Mutating a minibinder against an Atu4866 domain

The target is an Atu4866 domain-containing protein from Actinoplanes, and the sequence used may be just one domain of it. Its binding site spans several strands and adjoining loops, mixing hydrophobic side chains with charged ones. The binder is a helical protein of 93 residues.

Target sequence: MRFHRHVDTTDLDAAGVPVGPWLSADGTVRLDIKTDGTYVGKVLGRKRPARGTYHLEDGVLTLDDDSGLHTPVTVRGDALEMAGHRLGRVAL

Starting binder: SEEEREELIAEILLDIIIDLRNESPERREKIKERLIKKLKKEGFPSREFVEIFEEAAEKIGKVKEEDRKKALIEYIPWDIYIFLDALVRKILQ

In silico complex, binder last:
């Protein structure tokens, strides 16, 4: 164990899921990927957050929104690409 | 500005919805096919998006005209909203 303060988010968990908070560069799109298999998405200017589950198959992360939509997320090292937005990790 | 992007997104949504409400069945199918093709080009689940636009078109008639843009912004799933936001950002540059 280490004395370093380290954010509990990682680029990969055992299944390659990018757990943790992610944010676009201008702060308008936020995606929180949780260890319990759920996510919360927010976009500046809307009150209600998006919620749903996710699954990872063949290296593709898919967000399964409660609305029934499925949104692919590309994991590229320290960034996510989703719906034309590039998200970086939030430093805690 | 964020306000400028939100207004343009709302205008795009409302234009789609009005077209779907006011057109003949034949022309509505053409509009839907163009939307499906465009959404497929961008990699989105095009048929599911169009179904949500149709639901919105049916419900927007119950909303006061002055409130329709705000209602559409809140009604549309964030998946569609963030896609439109990315598109609008390219337009407004």
């Amino acid at each position: 164990m280490r004395f370093h303060r380290h954010v509990d988010t990682t680029d990969l968990d055992a299944a390659g899921v990018p757990v943790g908070p992610w944010l676009s560069a201008d702060g308008t799109v936020r995606l929180d990927i949780k260890t319990d298999g759920t996510y919360v998405g927010k976009v500046l200017g809307r009150k209600r957050p998006a919620r749903g589950t996710y699954h990872l198959e063949d290296g593709v992360l898919t967000l399964d929104d409660d609305s029934g939509l499925h949104t692919p997320v590309t994991v590229r090292g320290d960034a996510l690409e989703m719906a034309g937005h590039r998200l970086g990790r939030v430093a805690l | 500005s964020e306000e400028e992007r939100e207004e343009l997104i709302a205008e795009i949504l409302l234009d789609i919805i009005i077209d779907l409400r006011n057109e003949s069945p034949e022309r509505r199918e053409k509009i839907k096919e163009r939307l499906i093709k465009k959404l497929k080009k961008e990699g989105f689940p095009s048929r599911e998006f169009v179904e949500i636009f149709e639901e919105a078109a049916e419900k927007i008639g119950k909303v006061k005209e002055e409130d329709r843009k705000k209602a559409l912004i809140e009604y549309i799933p964030w998946d569609i909203y963030i896609f439109l936001d990315a598109l609008v950002r390219k337009i407004l540059q």

All structures and binding outcomes here are computational estimates, and none has been measured. Each round mutates the best design so far, called the parent, which is replaced only by a variant predicted to bind better.

Round 1. R89E reverses a charge in binder helix 5, where Arg89 forms a salt bridge with target Asp26 and a hydrogen bond to Thr28. The predicted change in binding is a decrease. The variant has no reliable pose, plausibly because glutamate replaces attraction to Asp26 with repulsion.

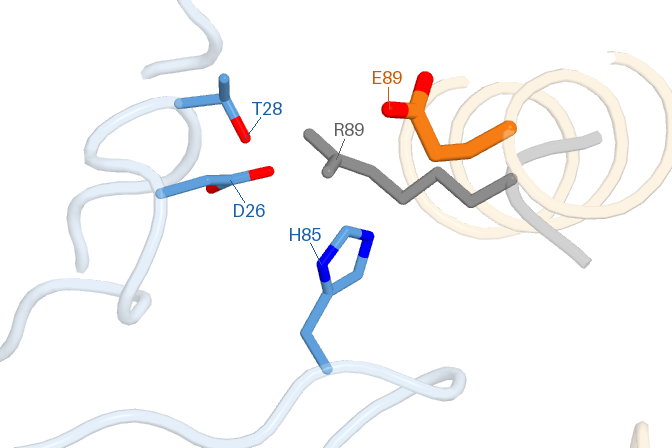
R89E is shown near Asp26, Thr28 and His85, with the old side chain gray, the new one orange and target residues blue. Only one of the repeated predictions is pictured each time, with dashes for its possible hydrogen bonds; the text goes by what most predictions agree on, which may be fewer bonds.

Round 2. I82A and R89G shorten two helix 5 side chains. Ile82 lies against target Val43, Met82 and Ala83, and Arg89 pairs with Asp26. Predicted binding strength shrinks. No pose can be trusted, and lost hydrophobic bulk, the missing charge or both could be responsible.

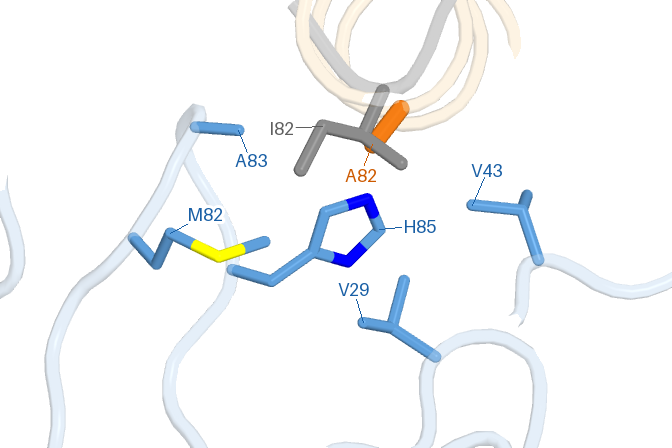
I82A is shown with target Val29, Val43, Met82, Ala83 and His85.

Round 3. P77I replaces the loop proline just before helix 5, which rests on target Ser67 and Leu69. This binder is a weaker predicted hit than the parent, and its placement is uncertain. Isoleucine is also hydrophobic, so the proline's value may lie in its shape and backbone restraint.

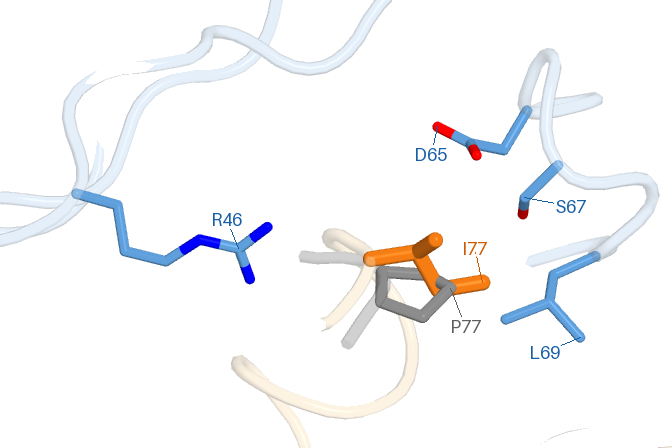
P77I, laid onto the parent's pose, is shown with target Arg46, Asp65, Ser67 and Leu69.

Round 4. P77Y and I80Y put aromatic rings at two positions that touch target Leu69. The pair appears to impair modelled binding. Docking is unresolved; the rings may crowd Leu69, though losing the proline could be enough.

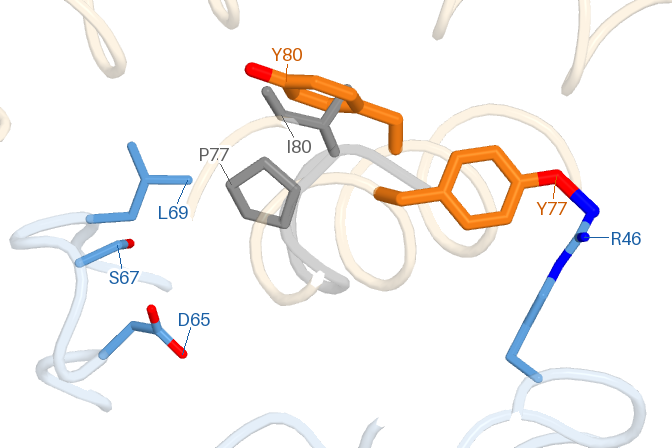
P77Y and I80Y are shown with target Arg46, Asp65, Ser67 and Leu69.

Round 5. D79N and A86L alter helix 5. Asp79 touches target Leu69 and hydrogen-bonds to Thr71 but sits near the like-charged Asp65, while Ala86 lies against Gly84 and His85. The computed result is a decrease in binding, with no dependable pose. Asparagine should ease the repulsion, so either it fits poorly or the bulkier leucine outweighs the benefit.

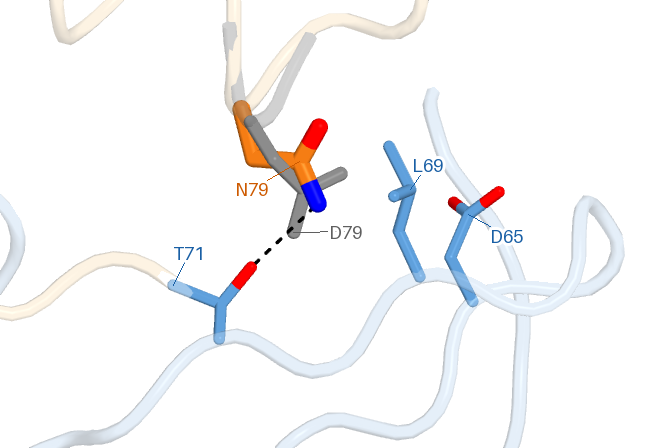
D79N is shown with target Asp65, Leu69 and Thr71.

Round 6. E2I changes a helix 1 residue touching target Leu44, and Y81D changes a helix 5 residue lying on Val43 and Arg46. Expected binding strength falls. The model cannot place this variant with confidence. Trading an aromatic ring for a charge beside Val43 is a plausible cause, but the mutations are not separated.

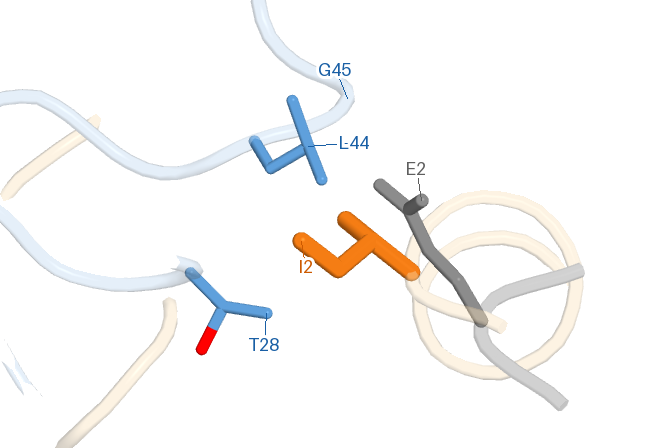
E2I, laid onto the parent's pose, is shown with target Thr28, Leu44 and Gly45.

Round 7. E6I changes a helix 1 glutamate that only grazes target Gly45. The binder is a far stronger predicted hit and becomes the parent. Ile6 settles against Gly45, binder Arg5 gains a hydrogen bond to target Thr28, and binder Ile73 and Glu74 reach Arg46. Glycine leaves its backbone exposed, and a nonpolar side chain probably covers it at less cost than a charged one.

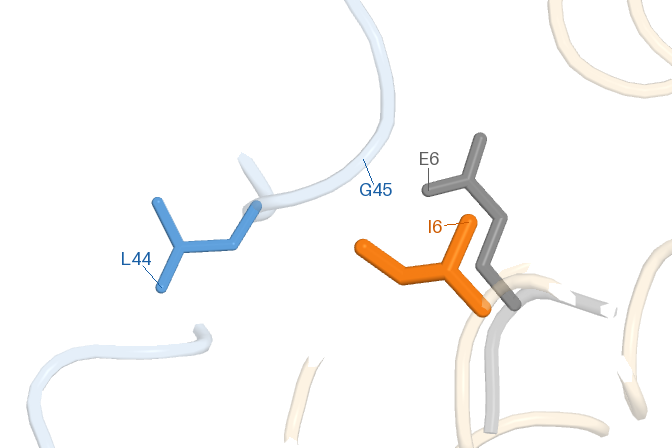
E6I is shown with target Leu44 and Gly45.

Round 8. P77G and I82A remove the ring on target Ser67 and Leu69 and trim the side chain now touching Val29, Val43, Met82 and Ala83. Together they appear to impair predicted binding severely, leaving no credible pose. A looser loop and an underfilled hydrophobic patch are both likely costs.

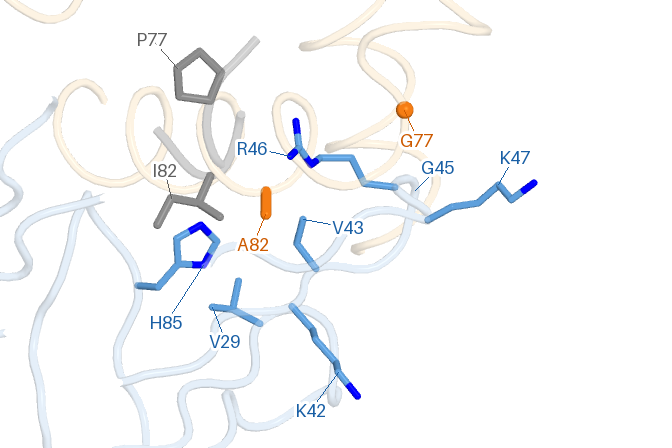
I82A and P77G, laid onto the parent's pose, are shown with target Val29, Lys42, Val43, Gly45, Arg46, Lys47 and His85.

Round 9. I52K changes a helix 3 residue on target Leu69, and D79P replaces the aspartate near Asp65 and Thr71. Predicted binding increases, and both mutations join the parent. Lys52 keeps the Leu69 contact, touches Ser67 and hydrogen-bonds to its backbone. Pro79 lies against Asp65 and Leu69 without the charge conflict, and proline often suits the start of a helix. Either gain may offset the lost bond to Thr71 and binder Trp78's lost contact with Leu63.

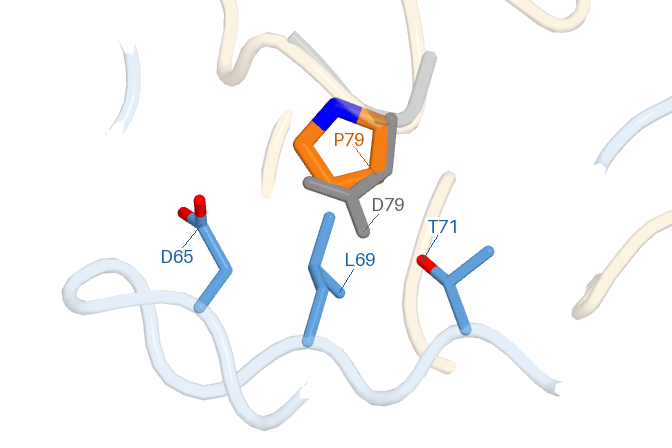
D79P is shown with target Asp65, Leu69 and Thr71.

Round 10. F44L changes a binder loop residue that has no lasting target contact in this parent, and F49Y adds a hydroxyl to the helix 3 ring on target Leu69. Modelled binding strength grows, and both are carried forward. Binder Leu44 reaches Ala83, while Tyr49 stays on Leu69 and hydrogen-bonds to Thr71 and the His70 backbone. Elsewhere, binder Arg5 forms a salt bridge with Asp26 and binder Glu42 touches Ala83, although a few other contacts lapse. The new bonds probably help, but the credit cannot be divided.

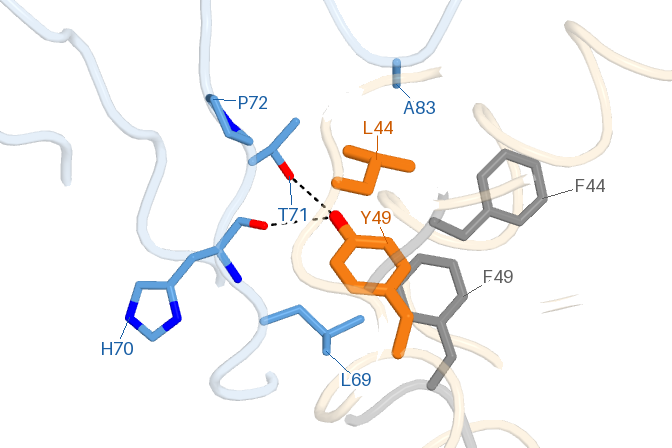
F49Y and F44L are shown with target Leu69, His70, Thr71, Pro72 and Ala83.

Round 11. G43W and I76W enlarge two loop residues. Gly43 skims target Pro72, and Ile76 bonds to Arg46 through its backbone. This binder is a much weaker predicted hit than the parent. Both tryptophans merely preserve those contacts, while binder Arg5 loses its salt bridge and Tyr81 its bond to the backbone of target Leu44. The bulk may shift the binder without filling useful space.

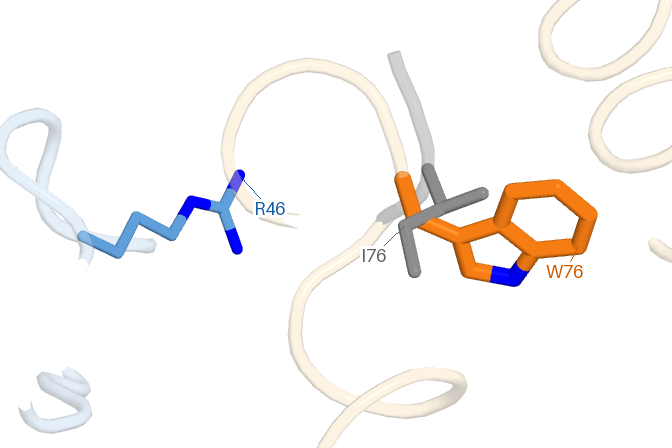
I76W is shown with target Arg46.

Round 12. E2Q neutralizes the glutamate on target Leu44, and L44I reshapes the binder leucine on Ala83. The pair appears to impair predicted binding. Gln2 keeps its contact, but Ile44 leaves Ala83, and binder Glu42 loses its hold on Ala83 and Gly84. Branching nearer the backbone may suit this loop poorly.

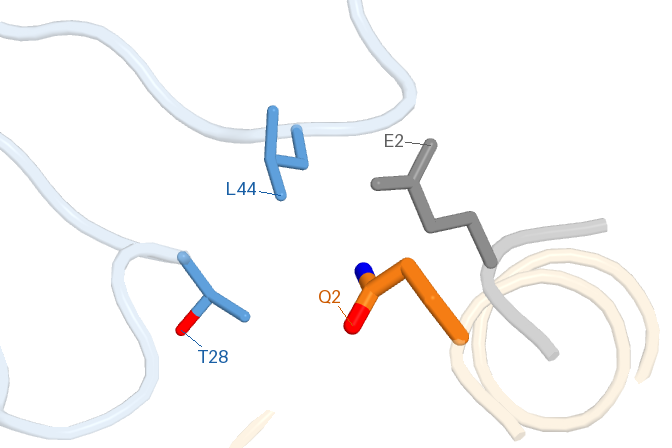
E2Q is shown with target Thr28 and Leu44.

Round 13. P45F replaces a loop proline on target His70, and A86L enlarges the alanine on Gly84 and His85. The computed change is a large decrease in binding. Phe45 loses His70, whereas Leu86 retains its neighbors without adding any. Binder Arg5 and Glu42 also lose contacts, suggesting that the larger side chains disturb the wider fit.

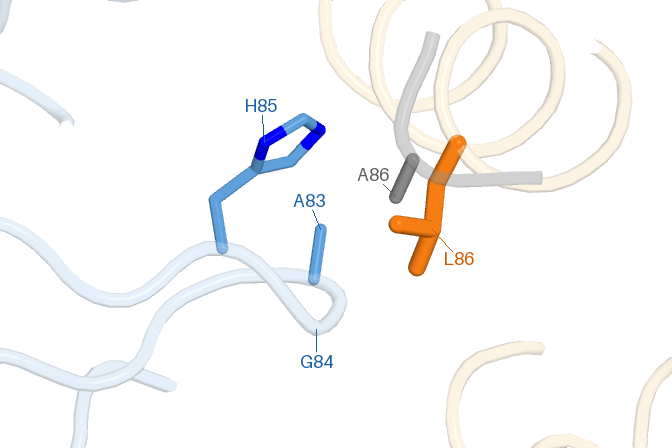
A86L is shown with target Ala83, Gly84 and His85.

Round 14. P77D replaces the proline on target Ser67 and Leu69, and R89H shortens the arginine now hydrogen-bonded to His85 and the Gly84 backbone. Predicted binding strength shrinks sharply, and no clear pose emerges. Aspartate gives up the proline's restraint and brings charge toward Asp65, while histidine may lack arginine's reach.

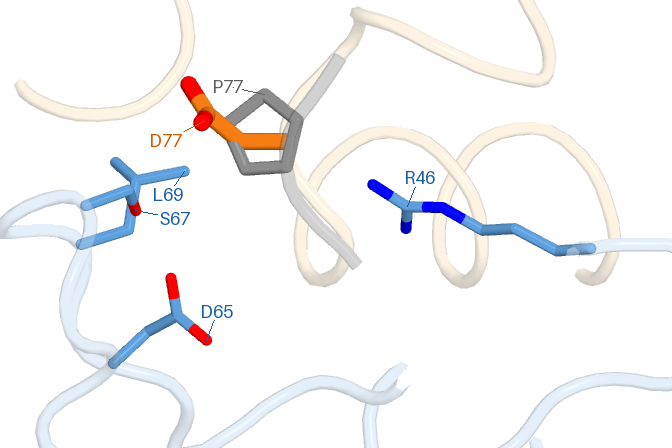
P77D is shown with target Arg46, Asp65, Ser67 and Leu69.

Round 15. E2L changes the residue on target Leu44, and Y49W replaces the tyrosine that touches Leu69 and bonds to His70 and Thr71. The binder is a far weaker predicted hit. Both new side chains keep their hydrophobic partners, but Trp49 makes neither hydrogen bond, and binder Glu42 and Leu44 leave Ala83. This fits a role for the tyrosine hydroxyl without isolating it.

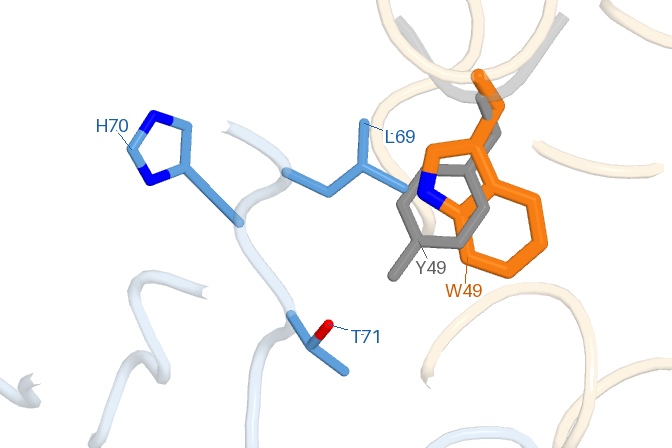
Y49W is shown with target Leu69, His70 and Thr71.

Round 16. E42M and E48H replace glutamates in helices 2 and 3. Glu42 touches target Ala83 and bonds to the Gly84 backbone; Glu48 touches Leu69 and bonds to both the backbone and side chain of His70. The mutations appear to weaken modelled binding. Met42 has no stable contact and His48 only brushes Leu69, so the lost hydrogen bonds are a likely cause.

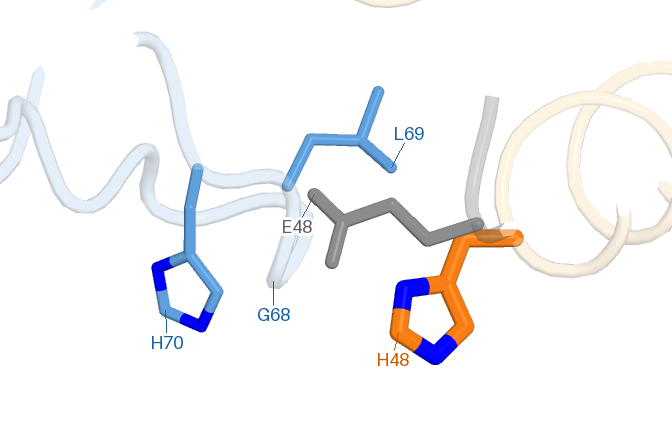
E48H is shown with target Gly68, Leu69 and His70.

Round 17. P77L replaces the proline on target Ser67 and Leu69, and Y81F removes the hydroxyl from a tyrosine that lies on Val43 and Arg46 and bonds to the backbone of target Leu44. A large decrease in binding is predicted, with the pose left in doubt. Phenylalanine cannot supply a side-chain hydrogen bond, but every proline replacement here has unsettled the pose, so the hydroxyl's share is unknown.

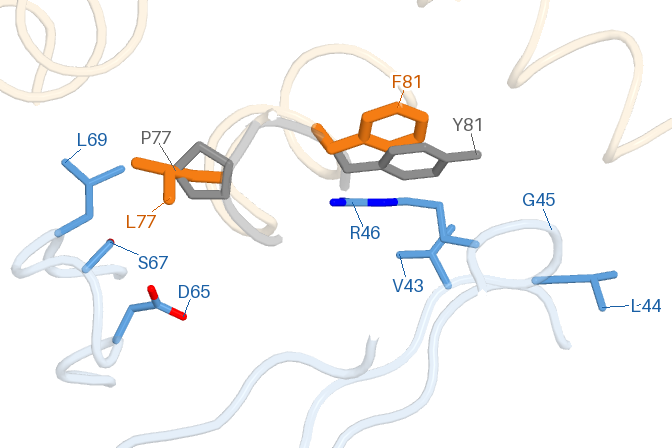
P77L and Y81F are shown with target Val43, Leu44, Gly45, Arg46, Asp65, Ser67 and Leu69.

Round 18. I76V trims the loop residue whose backbone bonds to target Arg46, and R89Y replaces the arginine bonded to Gly84 and His85. Expected binding strength declines. Val76 preserves the backbone bond, but Tyr89 loses both of the arginine's and scarcely reaches Asp26. A rigid ring probably cannot stand in for the long, flexible donor.

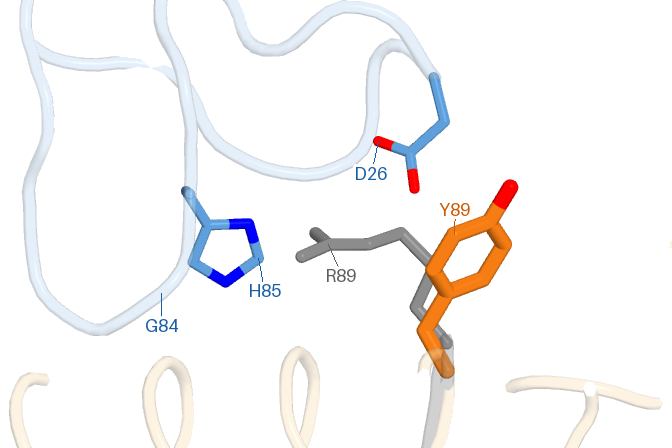
R89Y is shown with target Asp26, Gly84 and His85.

Round 19. P45K replaces the proline on target His70, and Y81W enlarges the ring on Val43 and Arg46. This binder is a much weaker predicted hit than the parent. Both positions keep those neighbors, but Trp81 lacks the bond to the backbone of target Leu44, and binder Leu44 leaves Ala83. The missing bond and a less restrained loop may both contribute.

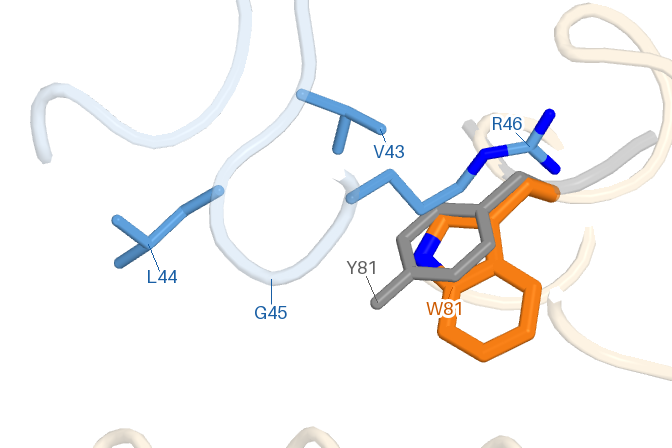
Y81W is shown with target Val43, Leu44, Gly45 and Arg46.

The best design is that of round 10, carrying E6I, F44L, F49Y, I52K and D79P. It is predicted to bind far better than the starting design, with a confidently modelled interface.

Final binder: SEEERIELIAEILLDIIIDLRNESPERREKIKERLIKKLKKEGLPSREYVEKFEEAAEKIGKVKEEDRKKALIEYIPWPIYIFLDALVRKILQ

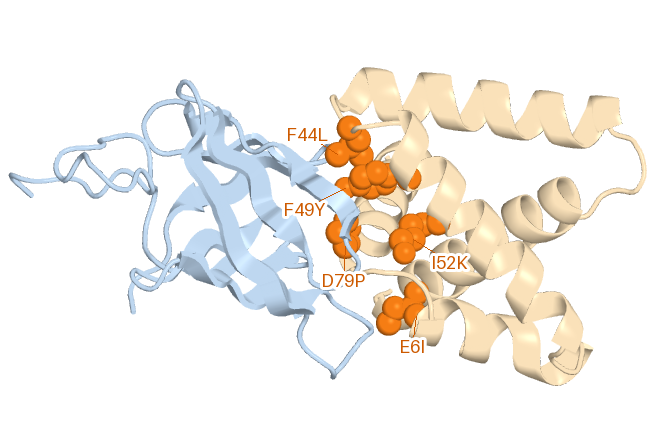
The final complex has the target in pale blue, the binder in pale orange and side chains that differ from the start as orange spheres.

Against this target, the predictions favor a hydrophobic center on binder helix 5. Trp78, never mutated, covers target Tyr39, Gly41, Lys42, Val43, Ala50 and Met82, with Ile82 and Tyr81 alongside. Around target Leu69, they favor Pro77, a compact uncharged Pro79 and Ile80. At the edges, a nonpolar residue at binder position 6 suits Gly45, leucine at 44 suits Ala83, and a small Ala86 suits Gly84 and His85.

The preferred polar groups often reach the target's backbone: Glu42 to Gly84, Glu48 and Tyr49 to His70, Lys52 to Ser67, Tyr81 to Leu44, and Arg89 to Gly84. Binder Arg5 complements target Asp26. The predictions disfavor replacing binder Pro45, Pro77 or Arg89, shrinking Ile82, adding bulk at 43, 76 or 86, and placing acidic residues at 77 or 79, near target Asp65. Only E6I, P77I and R89E were tested alone, so the other preferences rest on paired mutations and modelled contacts.